The starting design was an antibody Fv set against the helices and a long loop of a bacterial protein annotated as "RNA signal recognition particle 4.5S RNA". All structures and binding effects here were computed, and none was measured.

Target: MNYVDGFVVGVKEENRETYRRHAQIAAGVFKEYGALNVVECWGDDVPEGKLTSFPMAVKLEPGEVVVFSWVVWPSRAARDEGMKKVMADPRTQPDALPMPFDGKRLIYGGFEVIVDV

Starting design: VH: QVQLVQSGAEVKKPGASVKVSCKASGYTYTDYKSNWMRQAPGQGLEWMGWIHPVLDEIKYADKFQGRVTFTLDTSISTAYMELSRLRSDDTAVYYCARKGLKQPYGEYWGQGTLVTVSS VL: DVVMTQSPLSLPVTLGQPASISCRSSQSLLFLGYTNSLHWYLQKPGQSPQLLIYKASERASGVPDRFSGSGSGTDFTLKISRVEAEDVGVYYCMQVLDPPRTFGQGTKLEIK

A model of the two together, with the target as the first chain:
Amino acid sequence: MNYVDGFVVGVKEENRETYRRHAQIAAGVFKEYGALNVVECWGDDVPEGKLTSFPMAVKLEPGEVVVFSWVVWPSRAARDEGMKKVMADPRTQPDALPMPFDGKRLIYGGFEVIVDV
Amino acid sequence: QVQLVQSGAEVKKPGASVKVSCKASGYTYTDYKSNWMRQAPGQGLEWMGWIHPVLDEIKYADKFQGRVTFTLDTSISTAYMELSRLRSDDTAVYYCARKGLKQPYGEYWGQGTLVTVSS
Amino acid sequence: DVVMTQSPLSLPVTLGQPASISCRSSQSLLFLGYTNSLHWYLQKPGQSPQLLIYKASERASGVPDRFSGSGSGTDFTLKISRVEAEDVGVYYCMQVLDPPRTFGQGTKLEIK
């Protein structure tokens, strides 16, 4: 079944356009290596929370917006192979494509799809 | 192959400005990002910042913020670094560098430009 | 800023003998759990720096196989299995994960 990589990070509002350009380039590379879909979402209605929240999870700083992103793969095997290739590709390296956010506060992981309706 | 050719050595007085050029040649698809570094005599390497035309972004190292300006003329594949209000401790070799995005993988450095600041 | 610490800073070596240079970063350089954003450069006397090793362990084009890089996260090593006369110069590690890009202090390799 499909497999998903998820990403959440705080991005400064002033870096929205730079982030979009960065995300477009990265998405192209993901698709080239077998991703079915890449979605990048700029936070709009994100509750601050009390015990936990998206902002708390990423240690959101003043002037930042939560960005929520995911990559859909056709299988766990396709994801493992594709992700290795994406991360090794010169076009995605931090030196070639600098992160417009604090990479130390990026949270991410791989998820099995358990419901797809 | 990408080649980076920098402008010639310069001698400047304190308080002046210097503008170093870095002309790139060779085939690339999307990457005109240019990093700038310097190396004072007998010292290690120090990053000054970069200009990234694809991301439409310029980043200056904090130490140089307010004194350095990066520009790019894409019509002639040339990046420029201008450093103002020069001091004697700005005496260094200034380098430009670019990351290659095609095989063979690498980063290409210019030959360096010596800037000497003396009274 | 990420602090890069090299040791030794001076490395006299006999021709044909191995050499090893250590580089430690103040924070992990592992990009998204996959690649280490750590490069090694050699600056030969009178020349600009040139890339030897990228992503901690990959040799750049034209670099002899006597050069190897290893390590992950915060601790990295450059090894030369048999030092040759042409290997003289200053070796730098550099991180490119988190701006500003930062360099180790350099290790001067000399033939004794």

Numbering is sequential along each chain. Binder residues are marked HC (heavy chain) or LC (light chain), and unmarked residues are the target's.

CDR-H2 lay against Thr18, Arg21, His22 and Pro98, while CDR-L1 covered a largely hydrophobic patch around Met87. Between them, the target's Asp95 formed salt bridges with HC Lys33, HC Lys99 and LC Arg101.

## Mutant 1: HC 55

For the HC Leu55Tyr mutant, the predicted strength of binding shrank. The CDR-H2 leucine had rested against Arg21, His22 and Leu97. Tyrosine traded Leu97 for Ile25, and both HC Val54 and HC Asp56 lost their hold on Arg21, suggesting that the larger ring displaced the loop.

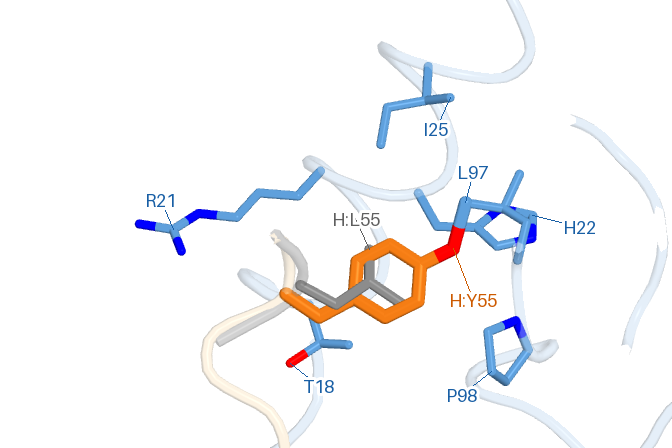
HC Leu55Tyr near Arg21, His22, Ile25 and Leu97, with the old side chain gray, the new one orange and target residues blue. Throughout, dashed lines are the polar contacts of just the one model drawn; the discussion ignores those that don't recur across predictions.

## Mutant 2: HC 105 and LC 37

Per the model, HC Tyr105Phe with LC Ser37Asp probably impaired recognition severely. The CDR-H3 tyrosine had leaned on Pro90 and the CDR-L1 serine had grazed Pro94, but the mutant could not be placed reliably. Either the lost hydroxyl or a new acid near the Asp95 loop could be responsible.

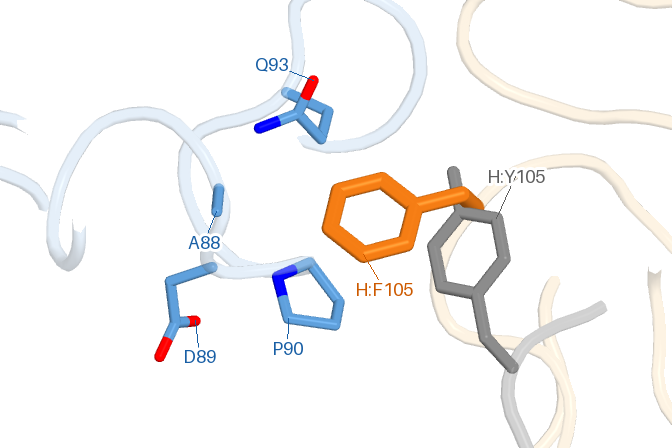
HC Tyr105Phe, overlaid on the earlier pose, beside Ala88, Asp89, Pro90 and Gln93.

## Mutant 3: LC 34

My guess from the prediction is that LC Tyr34Arg weakened binding. This CDR-L1 tyrosine had spanned Met83, Lys84 and Met87 along a helix. Arginine kept only Met87, and LC Leu32 slipped off Leu106. A flexible cation seems a poor substitute for a flat ring there.

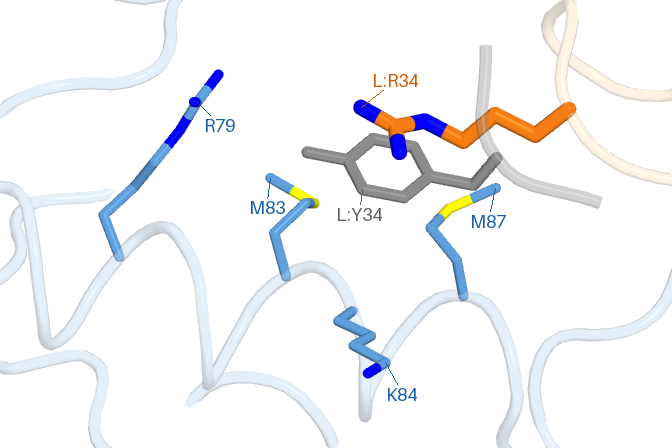
LC Tyr34Arg beside Met83, Lys84 and Met87.

## Mutant 4: LC 34

For LC Tyr34Val, computed binding strength fell. Valine also reached only Met87, and new CDR-H3 contacts with Pro90, Arg91 and Asp95 did not compensate. Apparently this position needed the ring's breadth as well as hydrophobicity.

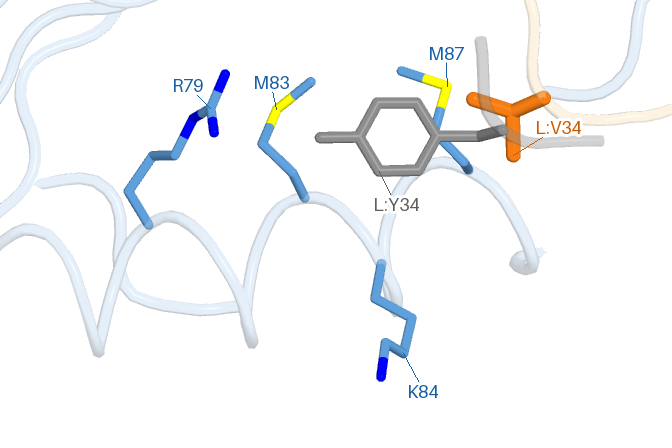
LC Tyr34Val beside Met83, Lys84 and Met87.

## Mutant 5: HC 55 and LC 96

In the model, HC Leu55Asp with LC Val96Ile probably damaged recognition badly. Leucine had touched Arg21, His22 and Leu97, and the CDR-L3 valine had sat against Asp95. No trustworthy pose emerged for the mutant. Putting charge into a packing position could be costly, but so could crowding Asp95.

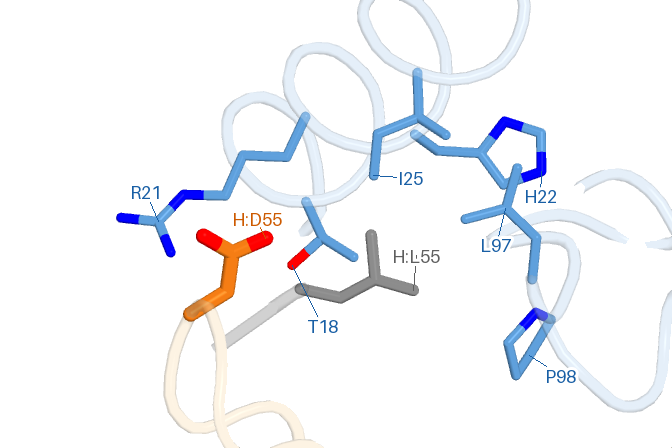
HC Leu55Asp, overlaid on the earlier pose, near Arg21, His22 and Leu97.

## Mutant 6: LC 37

My reading of the prediction is that LC Ser37Tyr weakened binding greatly. Serine had only brushed Pro94, yet with tyrosine the complex had no dependable arrangement. Together with the earlier mutant carrying aspartate here, this suggests a spot suited to something small and neutral.

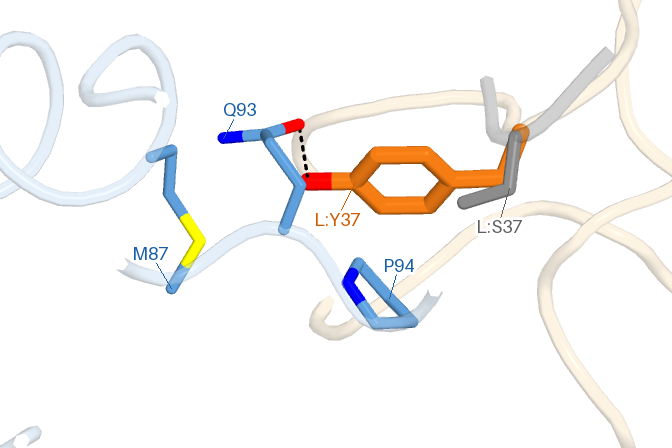
LC Ser37Tyr near Met87, Gln93 and Pro94.

## Mutant 7: HC 33

For HC Lys33Val, the predicted strength of binding grew. The CDR-H1 lysine had made a salt bridge and a backbone hydrogen bond to Asp95, whereas valine hardly reached Asp95 or Ala96. However, HC Tyr105 and LC Arg101 gained hydrogen bonds to Asp95, and HC Leu55 picked up Pro98. With two other cations nearby, the lysine may have cost more to desolvate than it returned. This became the best design so far.

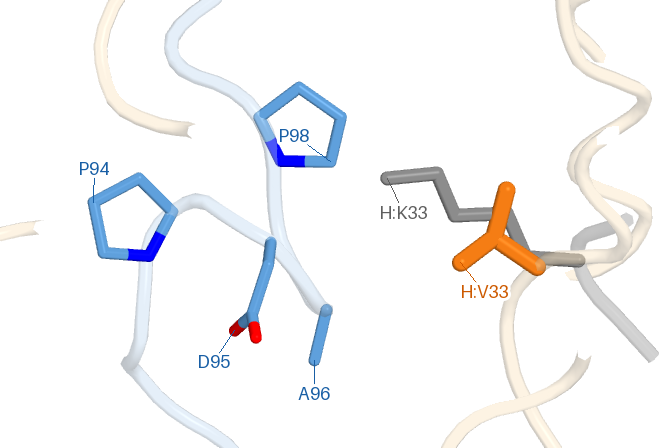
HC Lys33Val beside Asp95, Ala96 and Pro98.

## Mutant 8: LC 55

Per the model, LC Lys55Tyr probably left recognition intact. In CDR-L2, a hydrogen bond to the Ala88 backbone gave way to packing against Gln93 and Asp95 and a hydrogen bond to Asp95. Among other shifts, HC Tyr105 lost its own bond to Asp95. Gains and losses seemingly cancelled, and the change was not kept.

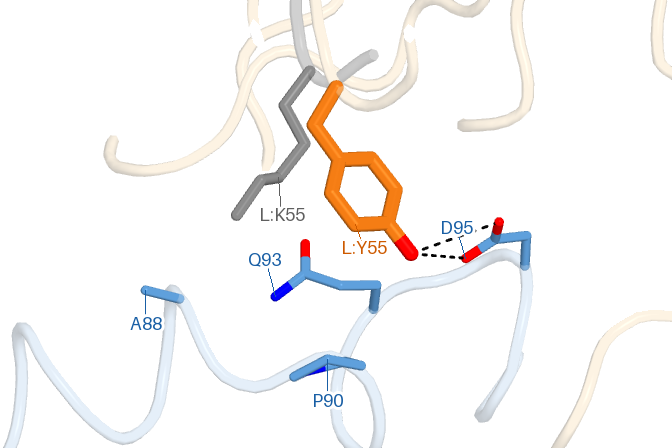
LC Lys55Tyr among Ala88, Gln93 and Asp95.

## Mutant 9: HC 57 and LC 32

Going by the prediction, my guess is that HC Glu57Leu with LC Leu32Met strengthened binding. HC 57 merely swapped a glancing contact with Thr18 for one with Pro98. The CDR-L1 methionine retained Met87, Leu106 and Tyr108 and also reached Phe7. Fuller hydrophobic packing is a plausible cause, though neither change was tested alone. Both were carried forward.

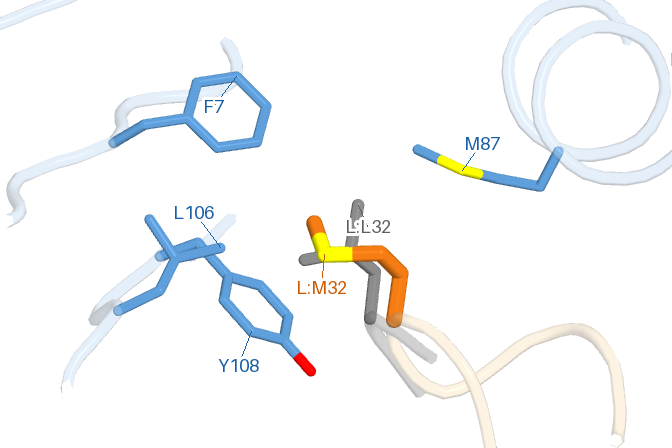
LC Leu32Met with Phe7, Met87, Leu106 and Tyr108.

## Mutant 10: HC 101 and HC 107

For HC Leu101Ile with HC Glu107Tyr, both in CDR-H3, modelled binding strength dropped sharply. Isoleucine lost leucine's contact with Ala96. Tyrosine replaced a like charge near Asp95 with packing and a backbone hydrogen bond, but HC Tyr105 left Arg91, and LC Lys55 left Ala88 and Gln93. The rearrangement may have outweighed the local gain.

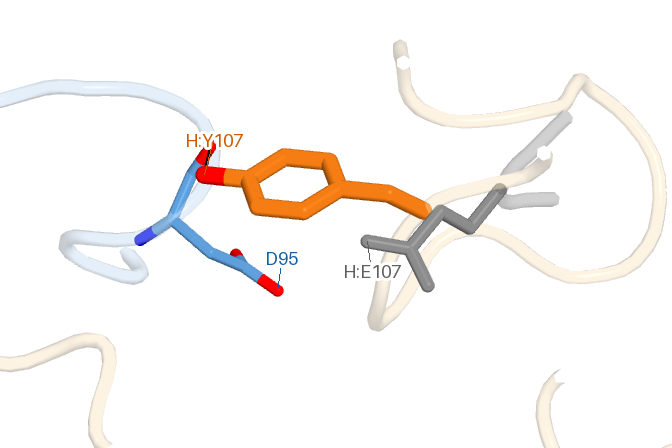
HC Glu107Tyr beside Asp95, with the earlier binder overlaid on the new pose.

## Mutant 11: HC 57 and HC 101

According to the model, HC Leu57Asp with HC Leu101Ile probably enhanced recognition. Where leucine had skimmed Pro98, aspartate settled against Thr18, and HC Asp56 regained Arg21. Isoleucine preserved the Ala96 contact this time. A short polar residue may suit this edge of CDR-H2, but the credit cannot be divided. Both changes joined the best design so far.

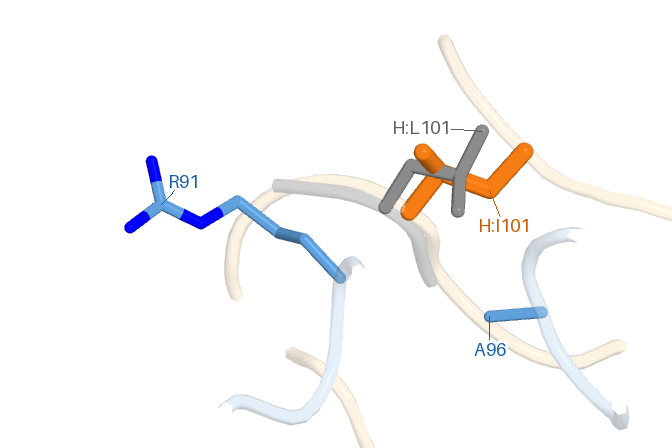
HC Leu101Ile near Arg91 and Ala96.

## Mutant 12: HC 107

I take the prediction to mean that HC Glu107Tyr alone weakened binding. Tyrosine again engaged Asp95, but HC Ile101 lost Ala96, HC Tyr105 lost Arg91 and LC Lys55 lost Ala88. Relieving an apparent charge repulsion with a bulky ring seemed to unsettle its neighbours.

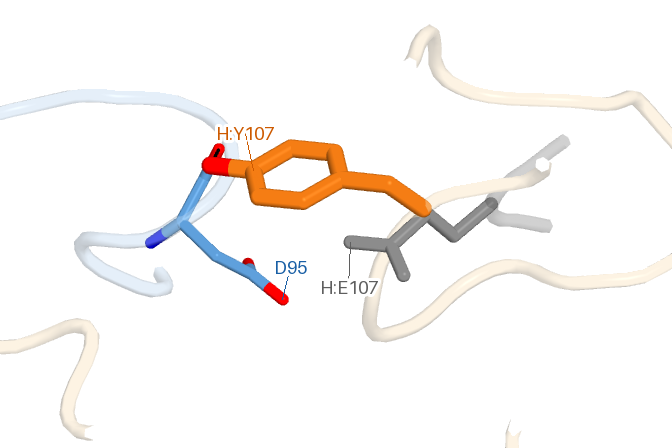
HC Glu107Tyr beside Asp95.

## Mutant 13: HC 103 and LC 35

For HC Gln103Ser with LC Thr35Val, expected binding strength declined. The CDR-H3 glutamine had no consistent partner, and serine only grazed Pro90. In CDR-L1, valine touched Ala88 but could not replace threonine's hydrogen bond to Gln93. That may explain the result, as might CDR-H3 losing contacts with Ala96 and Arg91.

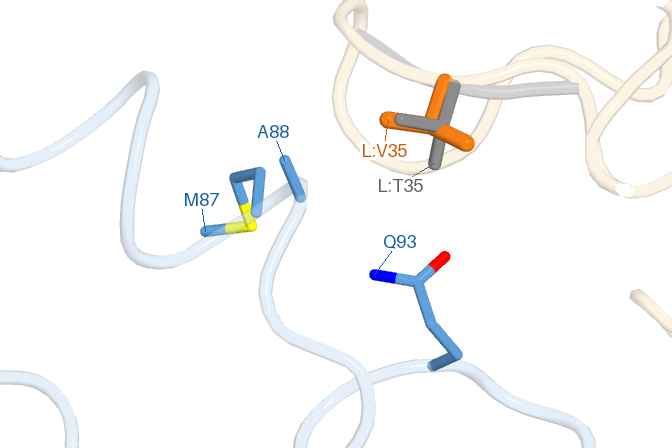
LC Thr35Val near Met87, Ala88 and Gln93.

## Mutant 14: HC 100 and LC 96

Per the model, HC Gly100Phe with LC Val96Asn probably impaired recognition. The CDR-H3 glycine had brushed Ala96, while phenylalanine found no lasting contact. Asparagine stayed against Asp95, as valine had. HC Tyr32 gained contacts, but HC Leu55, HC Ile101 and HC Tyr105 each lost one, perhaps because the loops shifted to accommodate the pair.

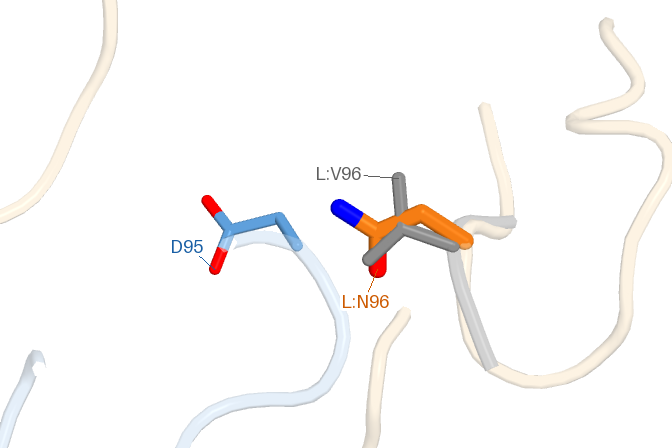
LC Val96Asn beside Asp95.

## Mutant 15: LC 31 and LC 39

My guess from the modelling is that LC Phe31Glu with LC His39Arg weakened binding substantially. Glutamate kept Met87 and Met99 but lost Pro94, and arginine turned histidine's hydrogen bond with Asp95 into a salt bridge. CDR-H3 also shed contacts with Ala96 and Arg91. Charge on a hydrophobic patch and another cation crowding Asp95 are both suspects.

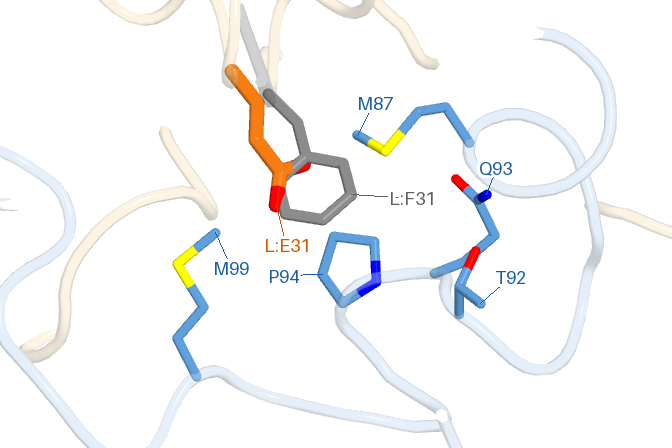
LC Phe31Glu among Met87, Pro94 and Met99.

## Mutant 16: HC 57 and LC 97

For HC Asp57Tyr with LC Leu97Phe, predicted binding strength decreased. Tyrosine kept Thr18 and added Pro98 and Pro100, but HC Leu55 lost Pro98. In CDR-L3, phenylalanine gave up Pro94 and scarcely reached Met99, while CDR-H3 lost contacts with Ala96 and Pro90. The added bulk may have disrupted more packing than it supplied.

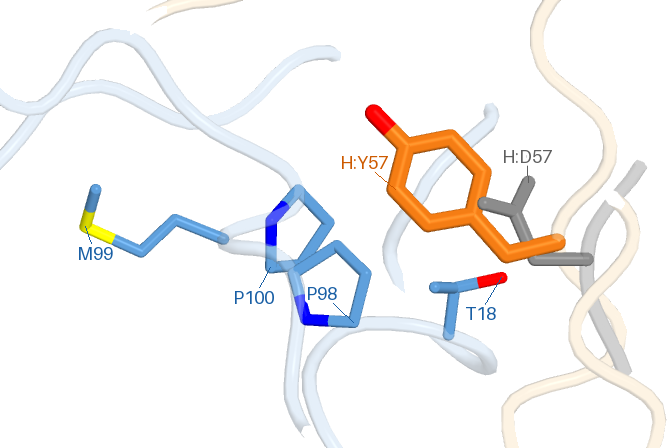
HC Asp57Tyr near Thr18, Pro98 and Pro100.

## The resulting design and what the target wants

The best design overall was mutant 11, carrying HC Lys33Val, HC Glu57Asp, HC Leu101Ile and LC Leu32Met relative to the start. It was predicted to bind far better than the starting design, with a confidently modelled interface.

Final design: VH: QVQLVQSGAEVKKPGASVKVSCKASGYTYTDYVSNWMRQAPGQGLEWMGWIHPVLDDIKYADKFQGRVTFTLDTSISTAYMELSRLRSDDTAVYYCARKGIKQPYGEYWGQGTLVTVSS VL: DVVMTQSPLSLPVTLGQPASISCRSSQSLLFMGYTNSLHWYLQKPGQSPQLLIYKASERASGVPDRFSGSGSGTDFTLKISRVEAEDVGVYYCMQVLDPPRTFGQGTKLEIK

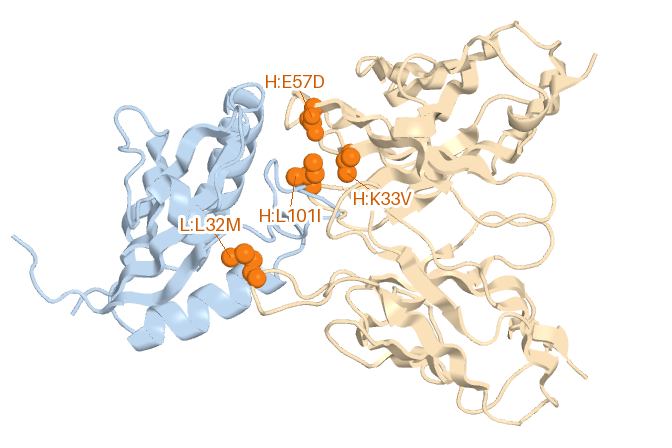
The final complex, with the target pale blue, the binder pale orange and side chains that differ from the start as orange spheres.

The predictions favor hydrophobic cover around Met87, with aromatic rings at LC 31 and LC 34 and probably methionine at LC 32. Across the interface, they favor HC Trp50 and HC His52 against Pro98, leucine at HC 55 beside Arg21, His22 and Leu97, and perhaps a short polar side chain at HC 57.

In the middle, they favor surrounding Asp95 with HC Lys99, LC His39, LC Val96 and LC Arg101, with valine in place of another cation at HC 33. The contacts of HC Ile101 with Ala96, HC Tyr105 with Pro90 and Arg91, and LC Thr35 with Gln93 also look worth preserving.

They argue against bulky rings at LC 37, HC 55 and HC 107 and, less certainly because the changes were paired, against acids at HC 55 and LC 31. They favor keeping the surrounding loops seated over adding one more bond to Asp95.